# Side-chain swaps in a nanobody against a bacterial URI-domain endonuclease

The target is a bacterial endonuclease containing a URI domain: MDGEAAPREKRYWVYILRCADGTLYTGITNDVPRRLAAHNSGRGAKYTRGRGPVELVYREACGEKSAALRREAAVKRLSREEKLRLMGEVCQ

The starting nanobody, numbered sequentially rather than by an antibody scheme: EVQLVESGGGVVQPGRSLRLSCAASGFIFFIYAMHWVRQAPGKGLEWIGNIDFDGTTNYNPSLKSLVTISRDDSTNTLYLQMNSLRAEDTAIYYCARQNPLVYPTTGNLGAFDSWGKGTLVTVSS

Modelled complex:
Amino acid sequence: MDGEAAPREKRYWVYILRCADGTLYTGITNDVPRRLAAHNSGRGAKYTRGRGPVELVYREACGEKSAALRREAAVKRLSREEKLRLMGEVCQ
Amino acid sequence: EVQLVESGGGVVQPGRSLRLSCAASGFIFFIYAMHWVRQAPGKGLEWIGNIDFDGTTNYNPSLKSLVTISRDDSTNTLYLQMNSLRAEDTAIYYCARQNPLVYPTTGNLGAFDSWGKGTLVTVSS
Repeated sequence: MDGEAAPREKRYWVYILRCADGTLYTGITNDVPRRLAAHNSGRGAKYTRGRGPVELVYREACGEKSAALRREAAVKRLSREEKLRLMGEVCQ
Repeated sequence: EVQLVESGGGVVQPGRSLRLSCAASGFIFFIYAMHWVRQAPGKGLEWIGNIDFDGTTNYNPSLKSLVTISRDDSTNTLYLQMNSLRAEDTAIYYCARQNPLVYPTTGNLGAFDSWGKGTLVTVSS
């Protein structure tokens, strides 16, 4: 019964992008494809402007926005190495 | 390699308390929600509760007054404190790691991607 979550617009994701310079950016959104397109058109975060194109390399479902914000903060505390390790742990 | 190793089980008398431990290795412990689940002899799995990365806990309503889950991220250890044990609490107790790719739902035995081997608790006079 994995489909009984809140409506799609209320379901938030934490995601990680790899920028063209190799750096990693962490954010949240309720619409991953739209947010990725915004980053790649220069309408994304200040950090990713000038570092495009960006690639989505990780996402996880978080439910409500408040839960996603708390999760985002935790993921941002990870070092680059720890983010890469987390990505490998859940993709396997 | 992900490893979860439960300990602290054994034979205890009714009315006593017991603290179980789950030693975690092979993954970034502090970023995962962790769960306790038990299985009594001849019964199905019963979710006990969880603790999220930020320390937020959720419990099976039928067990809420009897259990406390905590974590120590400095030692990568998950704990289950059980009080006022009864014969019906006899079970194998498992710790489990939540798969972060699965949309979280409270109280569901949702997708766990790693389990320990369990520790047996027998409540007997």

All structures and outcomes here are computed rather than measured, with each effect judged by comparing predicted interfaces.

1. Y32H+D54Y gives a poorer predicted binder than the starting design, which remains the parent sequence. In the parent, Y32 of CDR1 rests against target L86 and hydrogen-bonds to target E89, while D54 of CDR2 forms a salt bridge with target R70. The variant cannot be placed reliably on the target. Histidine has a shorter reach than tyrosine, and tyrosine lacks aspartate's charge, so either swap could be responsible.

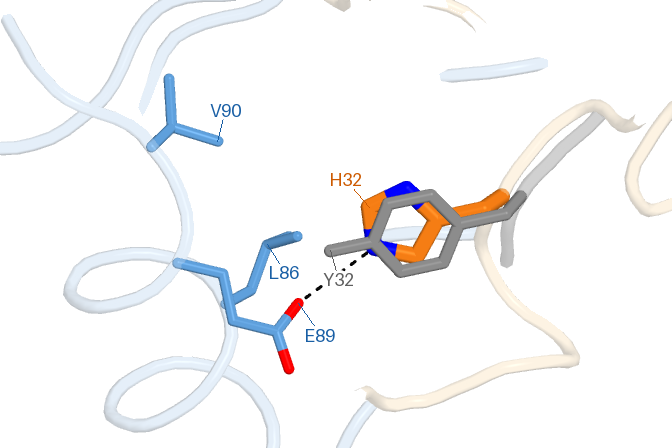
Y32H is shown with the old side chain in gray, the new one in orange, and target L86, E89 and V90 in blue. In every panel, a dashed line is a polar contact in that particular model; the text goes by what most predictions agree on, which may be fewer bonds.

2. I28V+P100L is also a poorer predicted binder and is set aside. Binder I28, in CDR1, lies against the target's helical E82 and R85, and P100, in CDR3, meets target E60 and V90. The variant's position is too uncertain to read contacts from. Valine may cover less of the helix, while leucine removes a proline ring that may help shape CDR3.

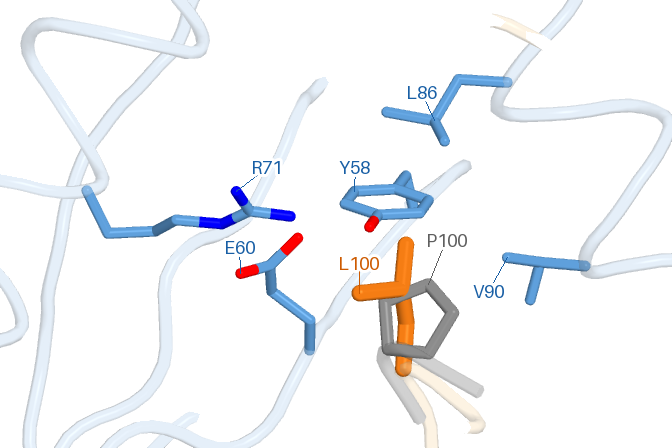
P100L is shown among target Y58, E60, R71, L86 and V90.

3. F53Y+Y103N leaves predicted binding about the same, so the parent sequence stays. In CDR2, F53 contacts target R70, R71 and A74; tyrosine keeps the latter two and adds a hydrogen bond to the R71 backbone. In CDR3, Y103 covers target R11, A61, C62 and G63, whereas asparagine only grazes R11. Binder L101 also gains contact with target E60. Gains may offset losses here, or neither swap may matter much.

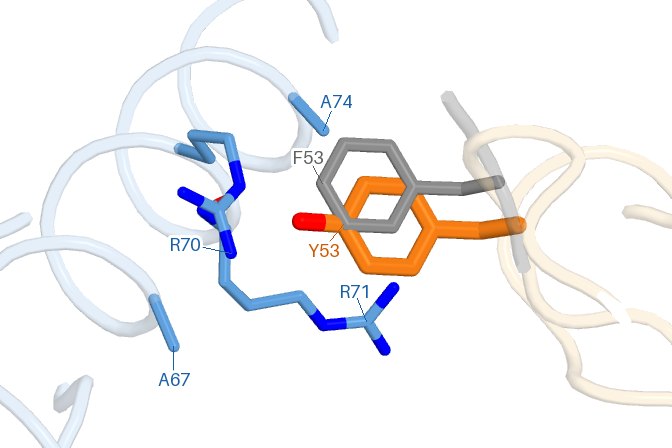
F53Y is shown beside target A67, R70, R71 and A74.

4. With P100E+V102M, the nanobody is a poorer predicted binder, and neither swap is kept. Binder V102 only brushes target A61, so it has little contact to lose. Replacing binder P100 could put a negative charge beside target E60 and the nonpolar V90. That is a plausible cost, but the variant has no dependable arrangement in which to check it.

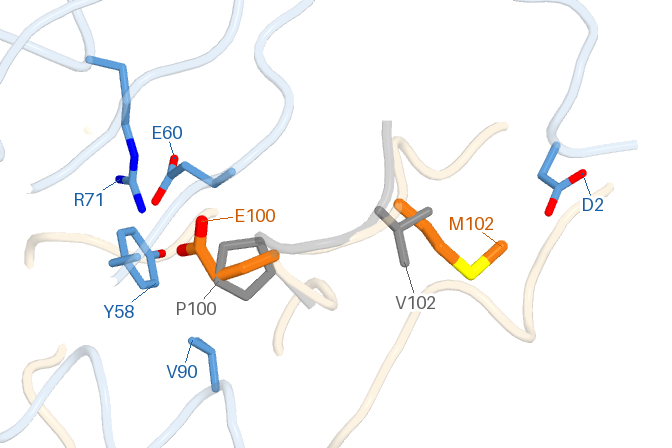
P100E+V102M is laid onto the parent's pose near target D2, Y58, E60, R71 and V90.

5. I28Q+P104V is a better predicted binder and becomes the parent sequence. Binder Q28 retains the contacts with target E82 and R85 and its own backbone's hydrogen bond to target E89. It adds packing against E89 and a hydrogen bond to the E82 backbone, suggesting that a long, neutral polar side chain suits this charged helix. In CDR3, V104 gives up proline's contact with target C62, and elsewhere binder I31 stops packing against target R71. The new contacts point toward glutamine, though the pairing prevents assigning credit.

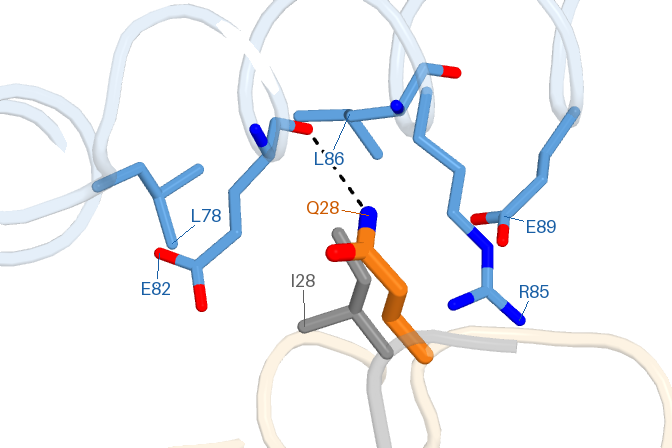
I28Q is shown with target L78, E82, R85, L86 and E89.

6. P100N+L101I makes a much poorer predicted binder than the new parent sequence and is dropped. In the parent, binder P100 contacts target E60 and V90 and shares a backbone-to-backbone hydrogen bond with target A61, while binder L101 also leans on V90. No trustworthy placement emerges for the variant. Losing the proline ring and moving the neighboring side chain's branch point may distort this stretch of CDR3.

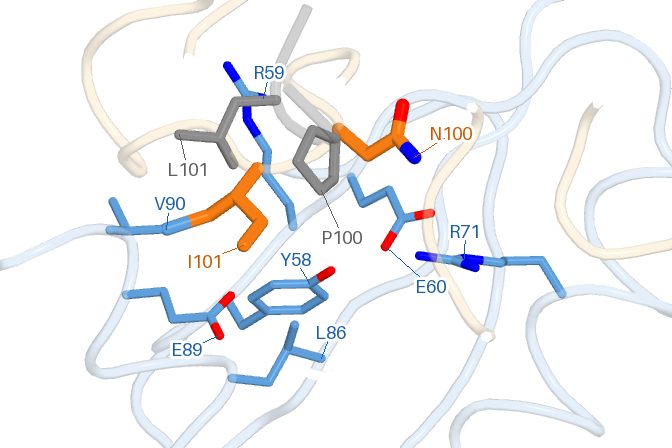
P100N+L101I is shown with target Y58, R59, E60, R71, L86, E89 and V90.

7. F30P+G107Y is a far poorer predicted binder, leaving the parent sequence unchanged. Binder F30, in CDR1, makes a hydrophobic contact with target L78, while G107, in CDR3, has no consistent target partner. Proline removes the aromatic ring and restricts the backbone, and tyrosine may crowd a place that needs glycine's small size or flexibility. Both ideas are inferences, since the modelled complex is uncertain.

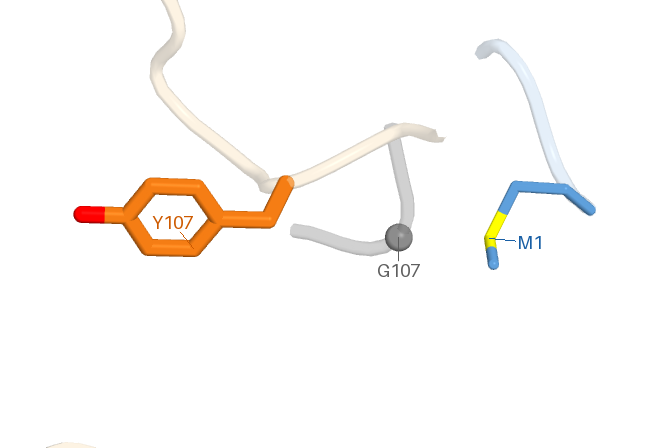
G107Y is laid onto the parent's pose, with target M1 drawn.

8. Q28N+L101E also yields a much poorer predicted binder and is discarded. Asparagine keeps the amide of binder Q28 but is a carbon shorter, so it may not reach the backbone of target E82. Glutamate puts a charge where binder L101 meets the nonpolar target V90. Without a credible placement, these possible costs cannot be confirmed.

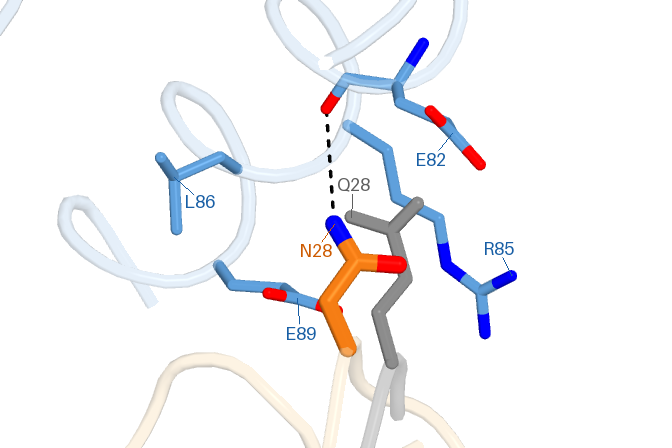
Q28N is shown beside target E82, R85, L86 and E89.

9. Combining P100E+G107Y produces a far poorer predicted binder, and the parent sequence stands. Each swap has already appeared in an unfavorable pair, and again the complex is unresolved. Repulsion from target E60 and a change in the shape of CDR3 remain possible causes, but this step cannot separate them.

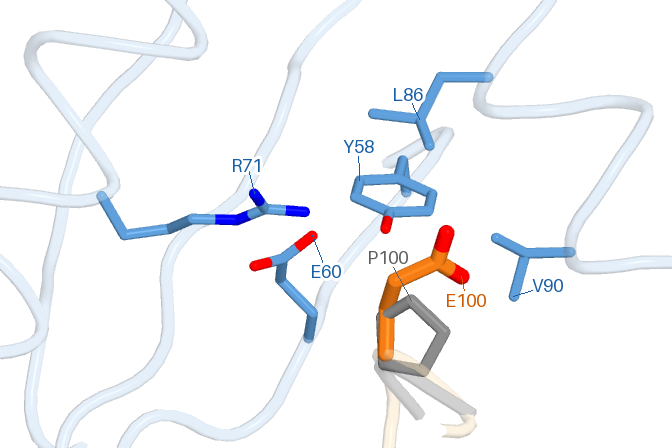
P100E is overlaid on the parent's pose among target Y58, E60, R71, L86 and V90.

10. F53K+P100W is a much poorer predicted binder and is not carried forward. Lysine replaces the ring of binder F53 with a positive charge near target R70 and R71, which may repel it. Tryptophan needs far more room than binder P100 occupies beside target E60 and V90. The prediction offers no reliable new contacts for either.

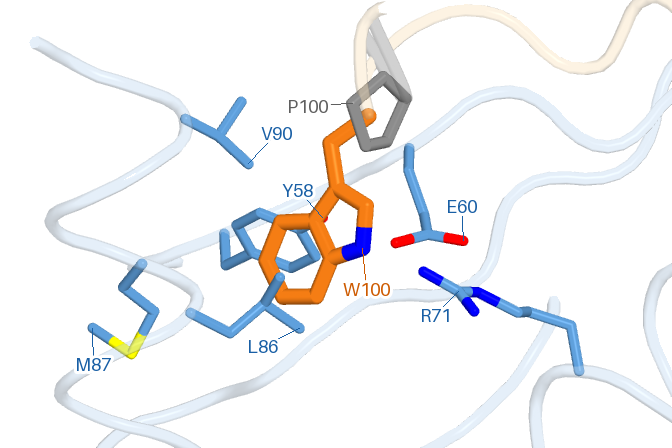
P100W is overlaid on the parent's pose with target Y58, E60, R71, L86, M87 and V90.

11. G26F+P100I is likewise a far poorer predicted binder, so the parent sequence is retained. Binder G26, in CDR1, only skims target R85 and E89, and the variant is too uncertainly placed to show where phenylalanine would go. Hydrophobic, polar and charged replacements of binder P100 have now all accompanied losses. This suggests that proline's compact shape and backbone constraint matter, although every replacement comes with a second swap.

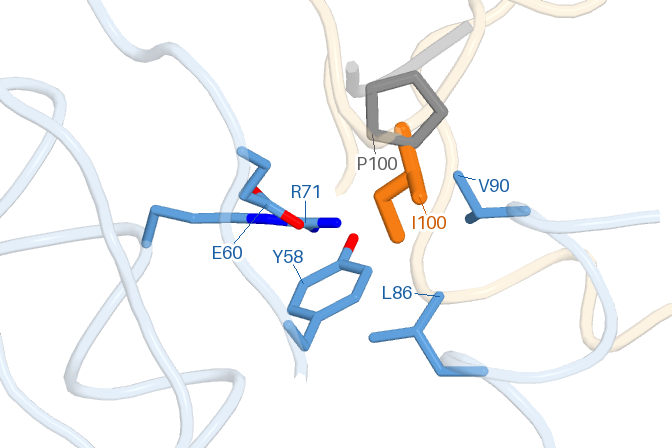
P100I is laid onto the parent's pose near target Y58, E60, R71, L86 and V90.

12. The CDR1 pair F27R+I31D gives a much poorer predicted binder and is set aside. Binder F27 lies against target E89, and the backbone of binder I31 hydrogen-bonds to target R71. The new charges look complementary to those partners, yet no convincing complex results. Perhaps the loop needs its hydrophobic side chains, or aspartate is poorly suited to the nearby target L78 and L86.

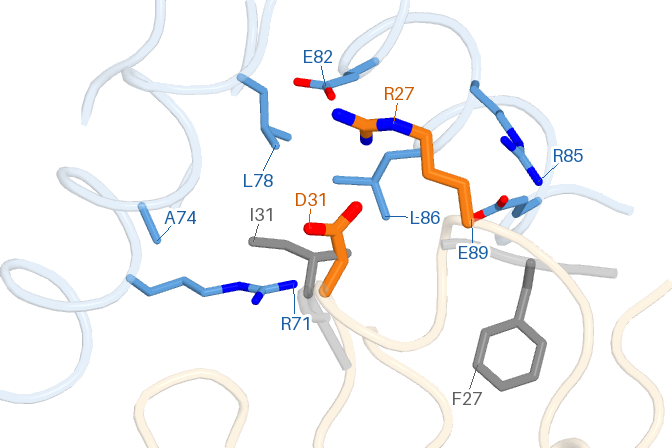
F27R+I31D is laid onto the parent's pose with target R71, A74, L78, E82, R85, L86 and E89.

13. P100N+Y103I is a far poorer predicted binder, and both swaps are dropped. The pair removes the proline beside the target strand along with binder Y103, whose ring covers target R11, A61 and G63 in this parent. The variant's contacts are uncertain. Since step 3 loses this tyrosine with little net change, the proline is the stronger suspect, though isoleucine may bring its own cost.

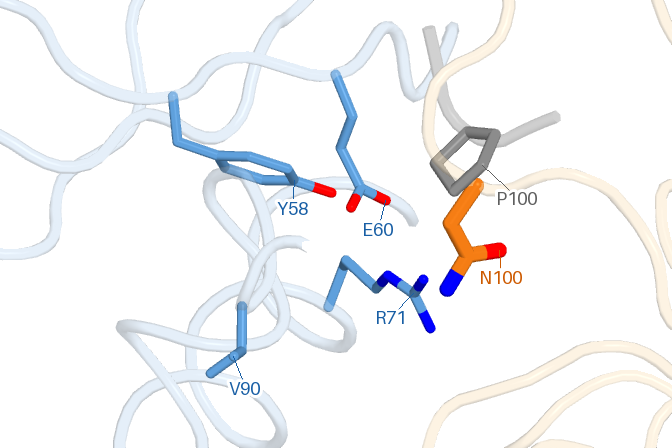
P100N is shown near target Y58, E60, R71 and V90.

14. F53W+V102Y makes a better predicted binder, which becomes the parent sequence. Binder W53 meets the same target R70, R71 and A74 as phenylalanine, and its broader ring may suit the arginines better. Binder Y102, like valine, only grazes target A61. Elsewhere, binder R97 gains a hydrogen bond to the backbone of target E89, binder L101 shifts from target V90 to R59, and binder D54 loses its salt bridge to target R70. The benefit could come from either swap or from this wider adjustment.

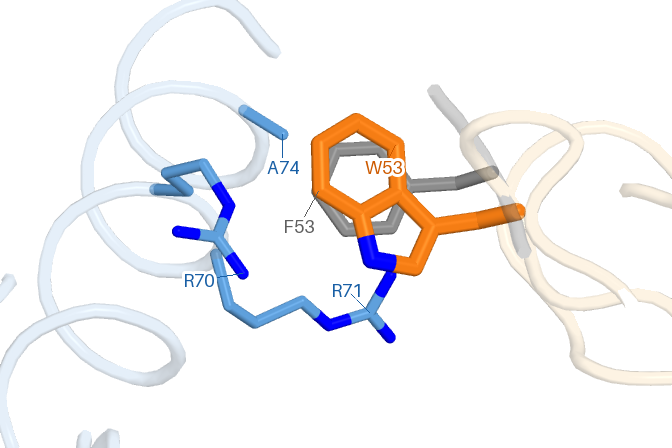
F53W is shown against target R70, R71 and A74.

15. I31L+D54E is a much better predicted binder and takes over as the parent sequence. Binder L31 keeps its backbone hydrogen bond to target R71, but its side chain now settles against target L78 and L86 instead of R71, a natural hydrophobic match. Binder E54 lies along target R70 and restores the salt bridge, plausibly because glutamate reaches farther than aspartate. Binder Q28 also gains a hydrogen bond to target E89, while binder Y32 loses contact with target L86. Both swaps look useful, but their shares are unknown.

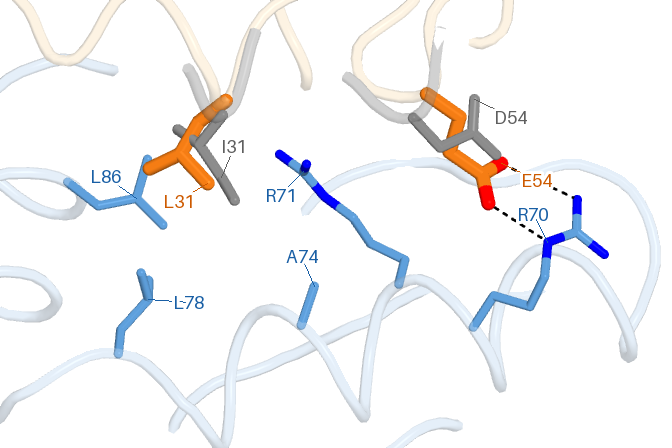
I31L+D54E is shown with target R70, R71, A74, L78 and L86.

16. Q28D+L101Y gives a far poorer predicted binder and is not kept. Binder D28 forms a salt bridge with target R85 but gives up glutamine's packing and its hydrogen bonds to target E82 and E89. Binder Y101 keeps target R59 and trades Q92 for W13, and binder P100 regains target E60. Meanwhile, binder F27 loses its contact with target E89, binder Y32 its hydrogen bond to that residue, and binder L31 its contact with target L86. The new salt bridge apparently cannot make up for this broad loss across CDR1.

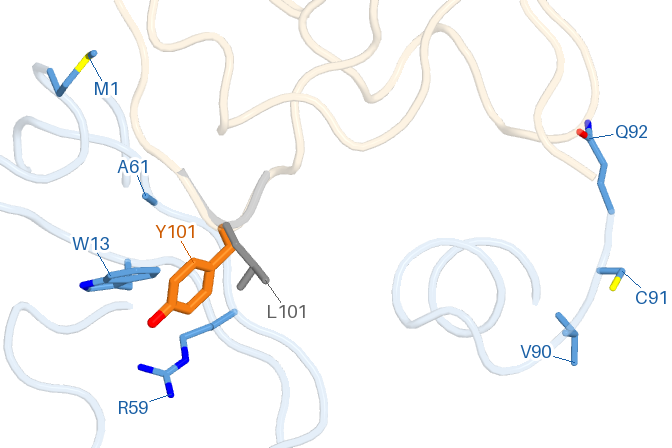
L101Y is shown among target M1, W13, R59, A61, V90, C91 and Q92.

The best design is the one from step 15, which carries I28Q+I31L+F53W+D54E+V102Y+P104V and is a far better predicted binder than the start: EVQLVESGGGVVQPGRSLRLSCAASGFQFFLYAMHWVRQAPGKGLEWIGNIDWEGTTNYNPSLKSLVTISRDDSTNTLYLQMNSLRAEDTAIYYCARQNPLYYVTTGNLGAFDSWGKGTLVTVSS

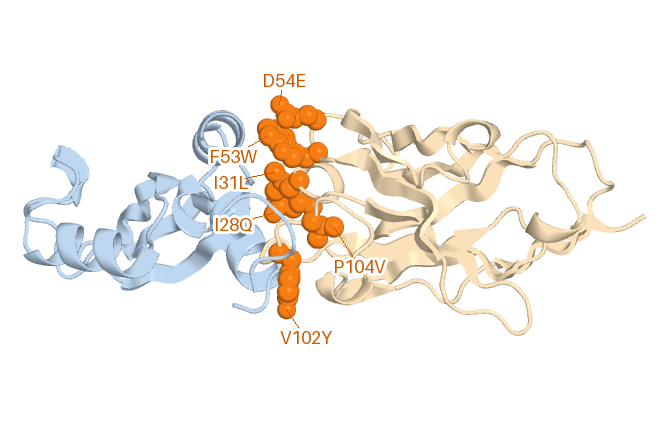
The whole final complex shows the target in pale blue and the binder in pale orange, with side chains that differ from the start as orange spheres.

Because all swaps come in pairs, the preferences at single positions are inferred. Along the target's E82 to E89 helix, the predictions favor a long, neutral hydrogen-bonding side chain at binder position 28, namely glutamine, with the aromatic binder residues F27 and Y32 also engaging E89. They favor leucine at binder position 31 against target L78 and L86, with binder F30 also covering L78. Around target R70, R71 and A74, they favor a broad aromatic ring at binder position 53 and an acid with glutamate's reach at 54.

In CDR3, the predictions favor keeping P100 beside target A61 and V90, followed by leucine at 101. Binder R97 and Y103 add contacts, although the need for that tyrosine is less clear, and positions 102 and 104 make little direct contact in the best design. The changes to avoid in the binder are replacing P100, shortening residue 28, placing a positive charge at 27 or 53 or a negative one at 31 or 101, putting proline at 30, and exchanging G26 or G107 for a bulky ring.